Mutating a minibinder against the putative nitroreductase TM1586 domain-containing protein

Target sequence: MVKEVMMTLREAMEKRHMVRKYKDEVIPQDVVKALEERIQECNQKYSLHFFLKTEDGAAFAELIDKLITKNAKNYIVLAGDEKEGVEERVGYASADIMLYAQTLGLNTWWVGASFNKEAVAKLSPEHPVYGVISIGYGETQGTPHASKEDFEVCSYEGTVPDWFKEGVEYALMAPTAYNRQSFYLKGKGNEVQFTYKEGEFQGIDSGLVKYHFEAAAGKENFHWV

Starting binder sequence: MERLRRRYKEELREQSDQPDEVIEELADALMAYAALNSSEGSESFEPGSPEMQELMRKLLYNY

Here is the predicted structure of the unmutated complex.
């Protein structure tokens, strides 16, 4: 087990960027075990079937994958049942795991479409796969995505409390499909209403964004309405 | 080939809010893909073709 976390969850949110080119380094077994334990905790908590593959290039073996990745040999299969709310739970658990990986010195890339779906489906014959998280030691730490301004994604009735302002700030750090950031956060008192533009990735993006908002705002300060 | 690359960038910008450096990288990947499969007809690599639209979707979904 990894004995010491080098950064806080907030620091992980600030430092996590998309990284798809990795050093040719094996993830040490104690780090693999820590990842697997976190994955199993998320599986139990959110009723998911995520699992880690290491030293396996199958997910990124197509020509286009070889053109946009380097040493993409480790990934988490994001499997779950086709039940109501599963996509949001996938997104939420993905954020948890990616940020945990960041605190361990790993870099990640959430992949919805540019992985070999047939190869990965064979690894998960009993549960649909919603995506994969590529993971490894990045050649770089990546760069911040282009982001909307706070005023584009939120409103609050009355004086804006610090927890809401911080929640919005960190929600904008979440990865979203196409980098669209199509969410809106409406606050009043201790209530926050979340909406996301309807579409193919609405559920997953909602989970990713809600996790970041909660992590910064503090769940004791509000409830979703 | 320069016109094709420009058209890929235009499509990627229309379909996403990715920054210019990402658009340039993805356009380069699409050009390399097209070049490596050049024995196929040029129309299969037009930005509007079903194959290239699916490839763009795959490349853009992941941010």
């Amino acid at each position: 087990m990894v004995k010491e976390v080098m950064m806080t969850l907030r620091e992980a949110m600030e430092k996590r960027h998309m990284v798809r080119k990795y050093k040719d380094e094996v993830i040490p077994q104690d780090v693999v075990k820590a990842l697997e334990e976190r994955i199993q905790e998320c599986n139990q908590k959110y009723s998911l079937h995520f699992f880690l593959k290491t030293e396996d290039g199958a997910a990124f073996a197509e020509l286009i994958d070889k053109l946009i990745t380097k040493n993409a040999k480790n990934y988490i299969v994001l499997a779950g049942d086709e039940k109501e709310g599963v996509e949001e739970r996938v997104g939420y658990a993905s954020a948890d795991i990616m940020l945990y990986a960041q605190t361990l010195g790993l870099n990640t890339w959430w992949v919805g479409a540019s992985f070999n779906k047939e190869a990965v489906a064979k690894l998960s014959p009993e549960h649909p796969v919603y995506g994969v998280i590529s993971i490894g030691y990045g050649e770089t730490q990546g760069t911040p995505h282009a982001s909307k301004e706070d005023f584009e994604v939120c409103s609050y009735e009355g004086t804006v409390p610090d927890w809401f302002k911080e929640g919005v700030e960190y929600a904008l750090m979440a990865p979203t499909a196409y980098n669209r950031q199509s969410f809106y956060l409406k606050g009043k008192g201790n209530e926050v209403q979340f909406t996301y533009k309807e579409g193919e990735f609405q559920g997953i993006d909602s989970g990713l964004v809600k996790y970041h908002f909660e992590a910064a705002a503090g769940k004791e300060n509000f409830h979703w309405v | 080939m320069e016109r094709l690359r420009r058209r890929y960038k235009e499509e990627l910008r229309e379909q996403s809010d990715q920054p210019d450096e990402v658009i340039e990288e993805l356009a380069d990947a699409l050009m390399a893909y097209a070049a490596l499969n050049s024995s196929e007809g040029s129309e299969s690599f037009e930005p509007g073709s079903p194959e290239m639209q699916e490839l763009m979707r795959k490349l853009l979904y992941n941010y």

All structures and changes in binding described here were computed, and none was measured.

The first candidate was A32V, in the binder's second helix, where alanine rested against target L67. Its ranking was essentially unchanged, and the starting design was kept. Valine met the same leucine, and binder Y61 picked up target E200. There seemed to be room for a slightly larger side chain, but little reward for it.

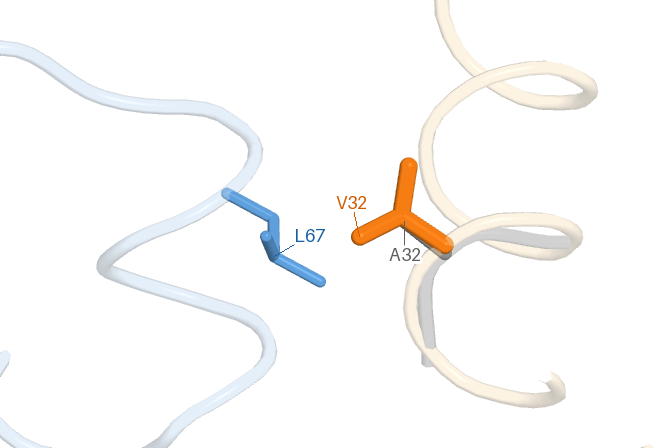
Binder A32V beside target L67, with the old side chain in gray, the new one in orange and target residues in blue. Only one of the repeated predictions is pictured each time, with dashes for its possible hydrogen bonds; only those that persist from model to model count as bonds in the text.

L55R/L59F changed the third helix, where both leucines lay against target I64 and L59 also reached I68. This candidate was expected to be a weaker binder. It could not be placed reliably on the target. A charge beside the isoleucines or a rigid ring between them could have been responsible.

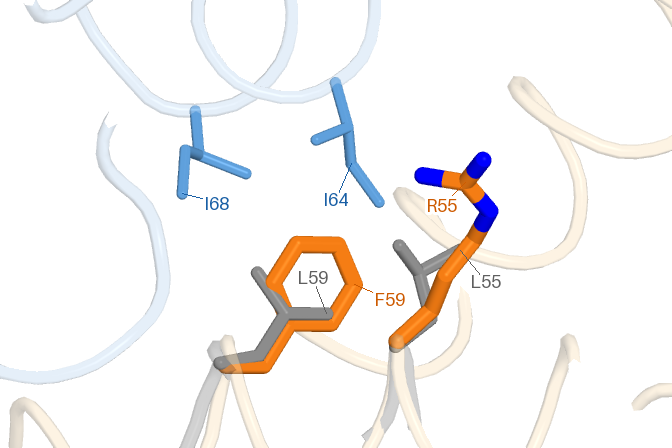
Binder L55R/L59F with target I64 and I68.

R57Y/Y63G replaced a third-helix arginine, paired with target E200 but close to the similarly charged K117, and the terminal tyrosine, which grazed target M18 and P175 to A177. The candidate ranked about level with the start and was not kept. Y57 lay against target A113 and hydrogen-bonded to E200, while G63 formed a backbone hydrogen bond with target W110. Binder N62 traded its bond to the target S114 side chain for one to the backbone. Gains and losses may have cancelled.

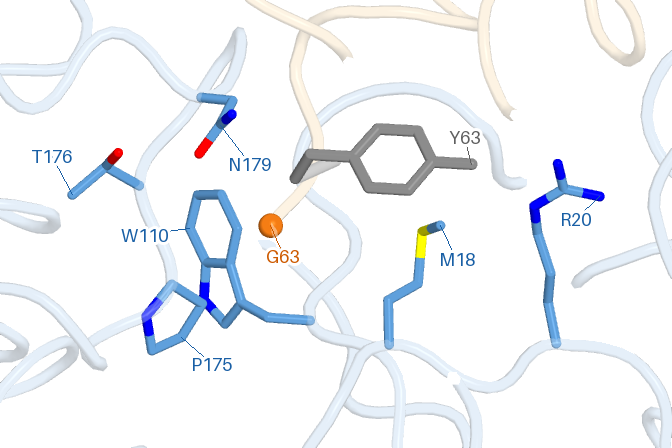
Binder Y63G with target M18, R20, W110, P175, T176 and N179.

In L26F/A29R, both original second-helix residues made only light contact, L26 with target R20 and A29 with target I64, L67 and I68. The pair was computed to be strongly unfavorable. No dependable complex emerged. A large charged residue facing that hydrophobic patch was a plausible cause, although the phenylalanine may have contributed.

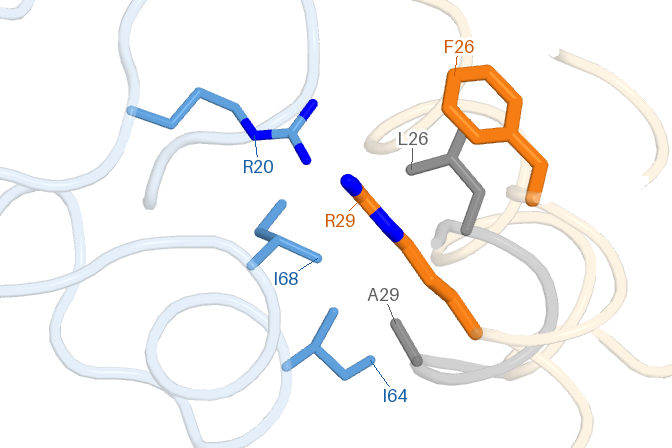
Binder L26F/A29R with target R20, I64 and I68.

Q18V/L59W altered a loop glutamine lying against target N179 and the leucine contacting target I64 and I68. It ranked lower than the start. The binding arrangement became uncertain. Both aromatic replacements of L59 had now appeared in poorer candidates, suggesting limited space, but neither was tested alone.

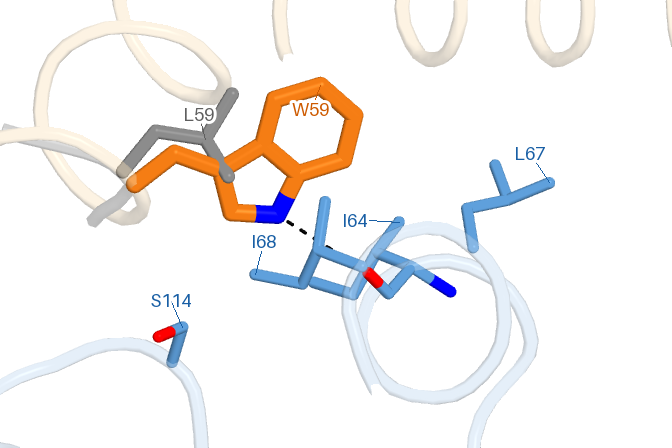
Binder L59W with target I64, L67, I68 and S114.

K58L changed a third-helix lysine that formed a salt bridge with target E62 and ran alongside A113 and S114. A weaker binder was predicted. With no trustworthy structure to inspect, the likeliest reading was that this polar surroundings suited a long, charged side chain better than a branched hydrocarbon.

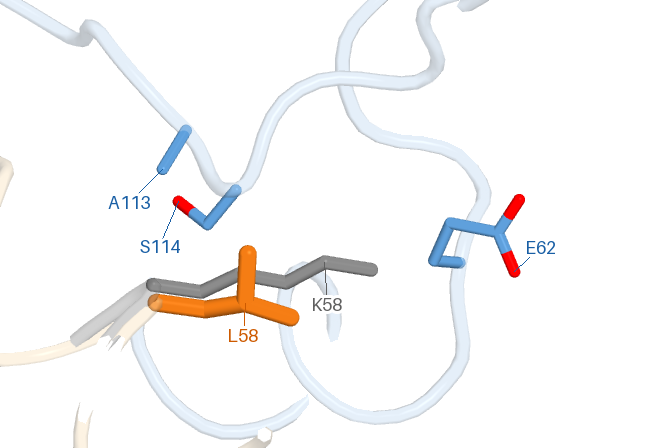
Binder K58L with target E62, A113 and S114.

Y61E replaced the tyrosine ending the third helix, which nestled among target G112, A113, A177, Y178 and F201. The mutation was computed to be unfavorable. The binder's position was left unresolved. Glutamate probably paid a price for burying its charge in these largely nonpolar surroundings.

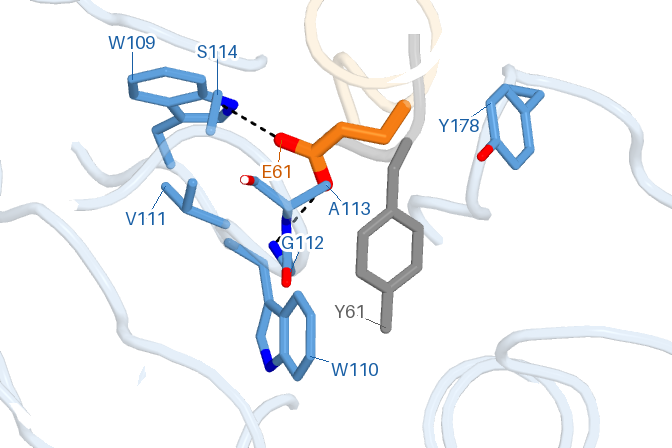
Binder Y61E with target W109 to S114 and Y178.

D17I targeted a loop aspartate whose backbone hydrogen-bonded to target Y178 and N179 and whose side chain paired with R180. This candidate ranked lower. It gave no reliable binding geometry. Isoleucine cannot make the salt bridge, and its branching may also have disfavored the loop shape needed for the backbone bonds.

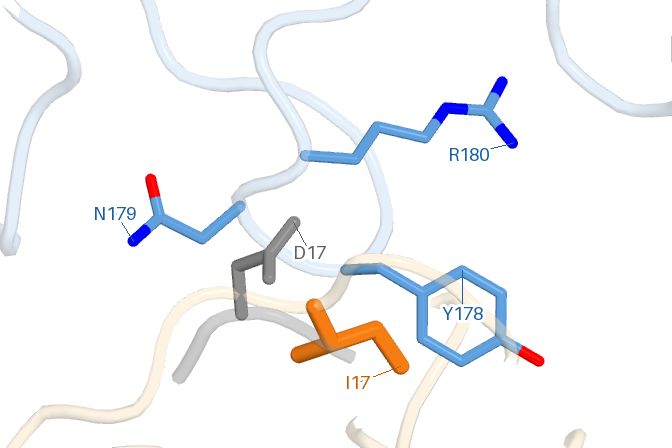
Binder D17I with target Y178, N179 and R180.

A32F/R57L combined changes to the alanine facing target L67 and the arginine paired with target E200. It was expected to be a much weaker binder than the start. The complex could not be modelled with confidence. Valine at 32 and a candidate lacking R57 had been tolerated, so crowding by phenylalanine was the stronger suspect, though L57 was not cleared.

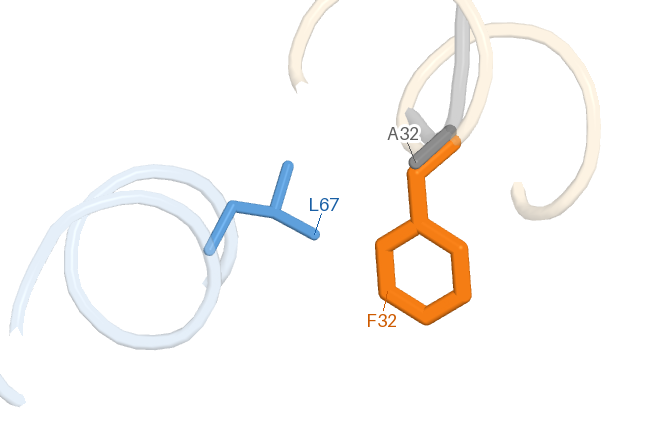
Binder A32F with target L67.

P19D changed the proline in the loop before the second helix, which touched target A146. The candidate ranked far higher and became the best design so far. Aspartate lay against target H145 and A146 and hydrogen-bonded to the A146 backbone. Exposed backbone offers partners that proline's side chain cannot use, which probably explained the gain. Binder R57 lost its salt bridge to target E200, so the improvement did not depend on that pairing.

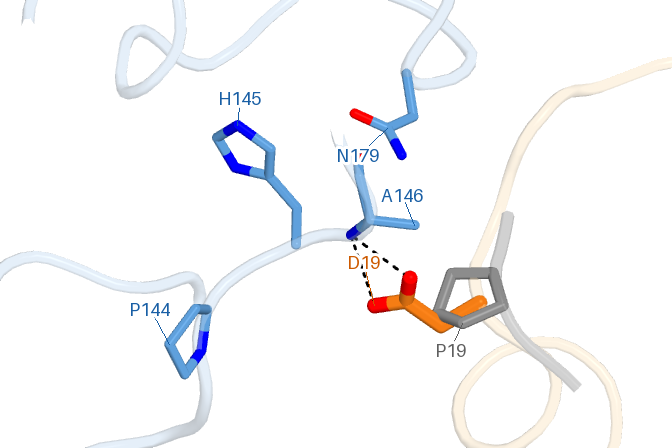
Binder P19D with target P144, H145, A146 and N179.

V22F/Y61A was made on the D19 design. Second-helix V22 only brushed target M18, while Y61 retained its earlier packing and had backbone hydrogen bonds with target G112 and A113. The pair was computed to be favorable and was carried forward. F22 spread across target M18 and R20, and A61 kept contact with target Y178 and F201. Binder N62 gained a hydrogen bond to the target A113 backbone, and R57 recovered its salt bridge. The ring may have filled unused space while alanine let the tail settle, but their contributions could not be separated. Position 61 evidently could do without a ring, pointing to charge as glutamate's earlier problem.

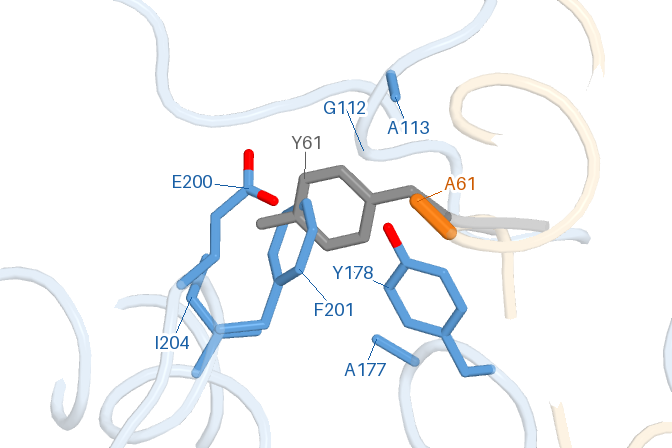
Binder Y61A with target G112, A113, A177, Y178, E200, F201 and I204.

Y33I replaced a second-helix tyrosine covering target L63, I64 and L67. The predicted effect was neutral, and tyrosine stayed. Isoleucine retained only L67, but binder A29 moved against that leucine and binder Y63 reached target F201. These adjustments may have offset the lost coverage.

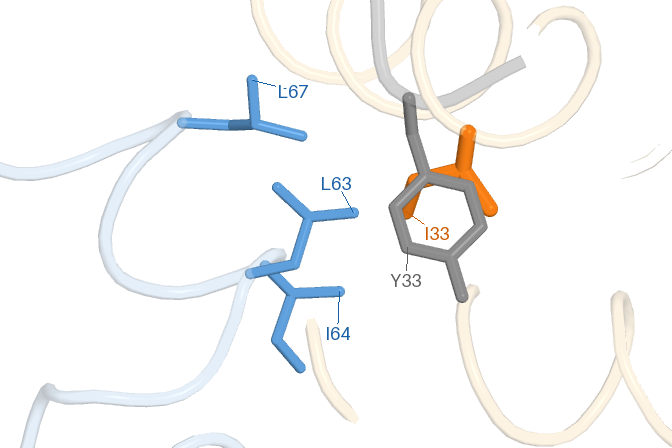
Binder Y33I with target L63, I64 and L67.

S16L/N62L changed a loop serine touching target Y178 and a tail asparagine that lay on target W109 and V111 and hydrogen-bonded to the G112 to S114 backbone and the S114 side chain. It ranked far lower than the best design so far. L16 still touched Y178, but L62 kept only W109. Binder D17 also lost its backbone bond to target Y178, and binder F22 left target R20. Removing the asparagine's amide probably mattered, though L16 may have disturbed its own loop.

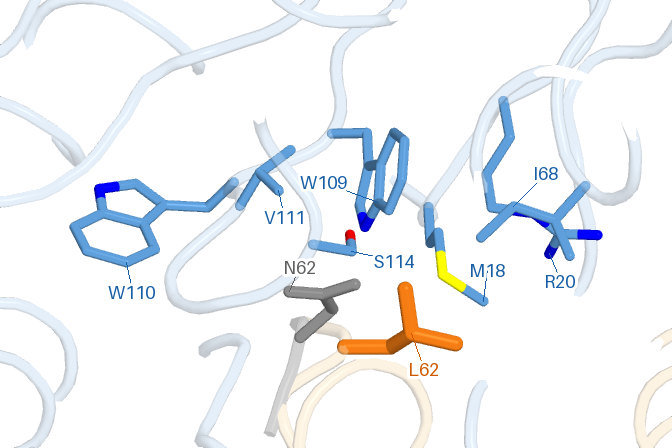
Binder N62L with target M18, R20, I68, W109, W110, V111 and S114.

N62Y changed that same hydrogen-bonding asparagine by itself. The result was expected to be a weaker binder. Tyrosine merely skimmed target W109, W110 and T176 to Y178, and the hydrogen bonds disappeared. Like the leucine candidate, it suggested that a compact amide suited this stretch of target backbone better than extra bulk.

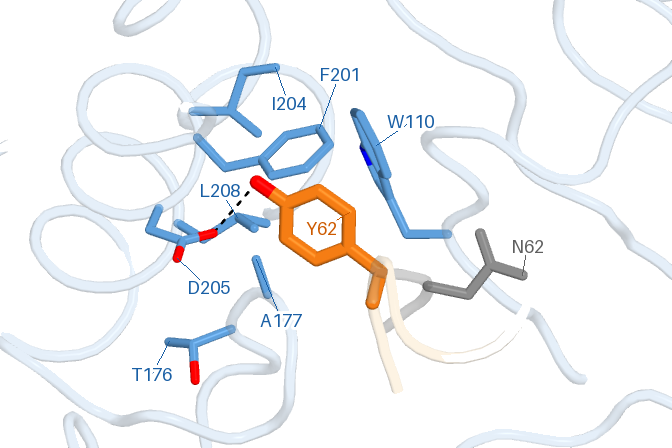
Binder N62Y with target W110, T176, A177, F201, I204, D205 and L208.

A29G removed the methyl group that lightly touched target I64, L67 and I68. This was computed to be unfavorable. Glycine remained near I64 and L67 but no longer reached I68. That small difference hardly explained the result, and glycine's tendency to destabilize helices may have mattered more.

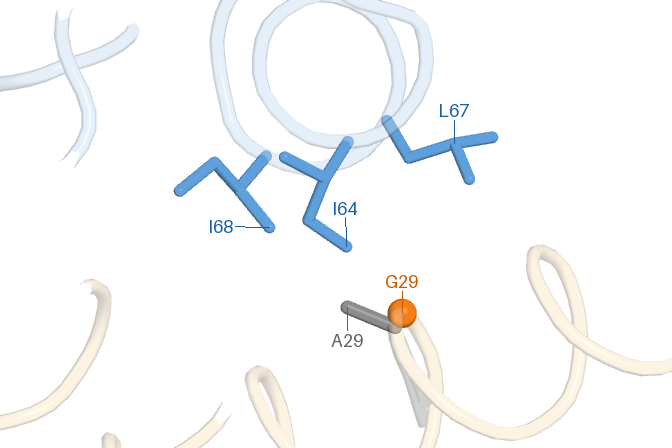
Binder A29G with target I64, L67 and I68.

Y63R replaced the terminal tyrosine, which by now touched target P175 and made a backbone hydrogen bond with W110. The candidate was expected to be a stronger binder and was kept. Arginine preserved that bond, extended along target W110, P175, T176, A177 and I204, and formed a salt bridge with D205. Its long, flexible chain apparently supplied packing while delivering a charge to an acid that tyrosine had left unpaired. Binder R57 also no longer sat close to target K117.

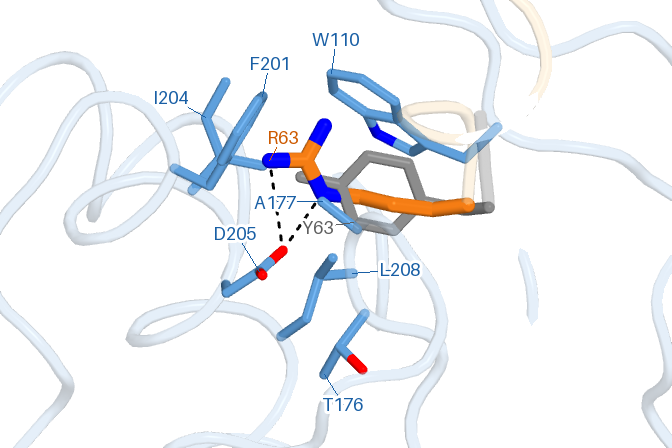
Binder Y63R with target W110, T176, A177, F201, I204, D205 and L208.

The best design overall carried P19D/V22F/Y61A/Y63R. It ranked far higher than the start, and its interface was predicted with confidence.

Final binder sequence: MERLRRRYKEELREQSDQDDEFIEELADALMAYAALNSSEGSESFEPGSPEMQELMRKLLANR

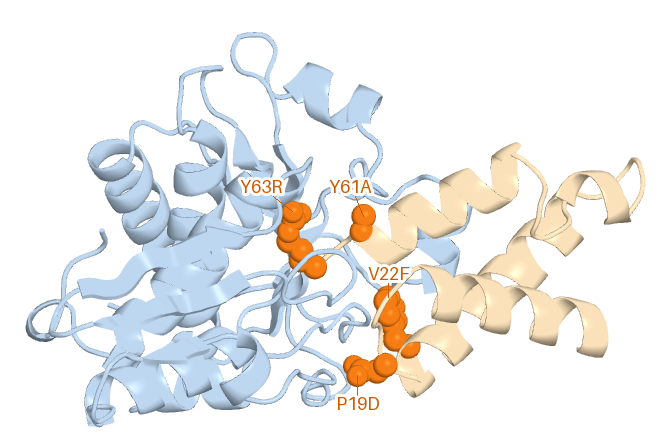
The final complex, with the target in pale blue, the binder in pale orange and side chains that differ from the start as orange spheres.

Against this target, the predictions favor polar anchors in the binder's loop and tail. In the loop, these are aspartate at 17 for target R180 and aspartate at 19 for the target A146 backbone. In the tail, they are asparagine at 62 for target G112 to S114 and arginine at 63 for target D205. Backbone hydrogen bonds from binder 17 and 60 to target Y178 also belong to the modelled interface.

On the binder's helices, the predictions favor keeping A29, a small residue at 32, tyrosine or isoleucine at 33, and L55 and L59 against the target's hydrophobic L63, I64, L67 and I68 patch. Lysine is preferred to leucine at 58, and F22 over target M18 and R20 is favored together with A61. They argue against hydrophobic replacements at 17 and 62, glutamate at 61 and glycine at 29. Less certainly, because these were tried only in pairs, they discourage arginine at 29 or 55 and aromatic rings at 32 or 59.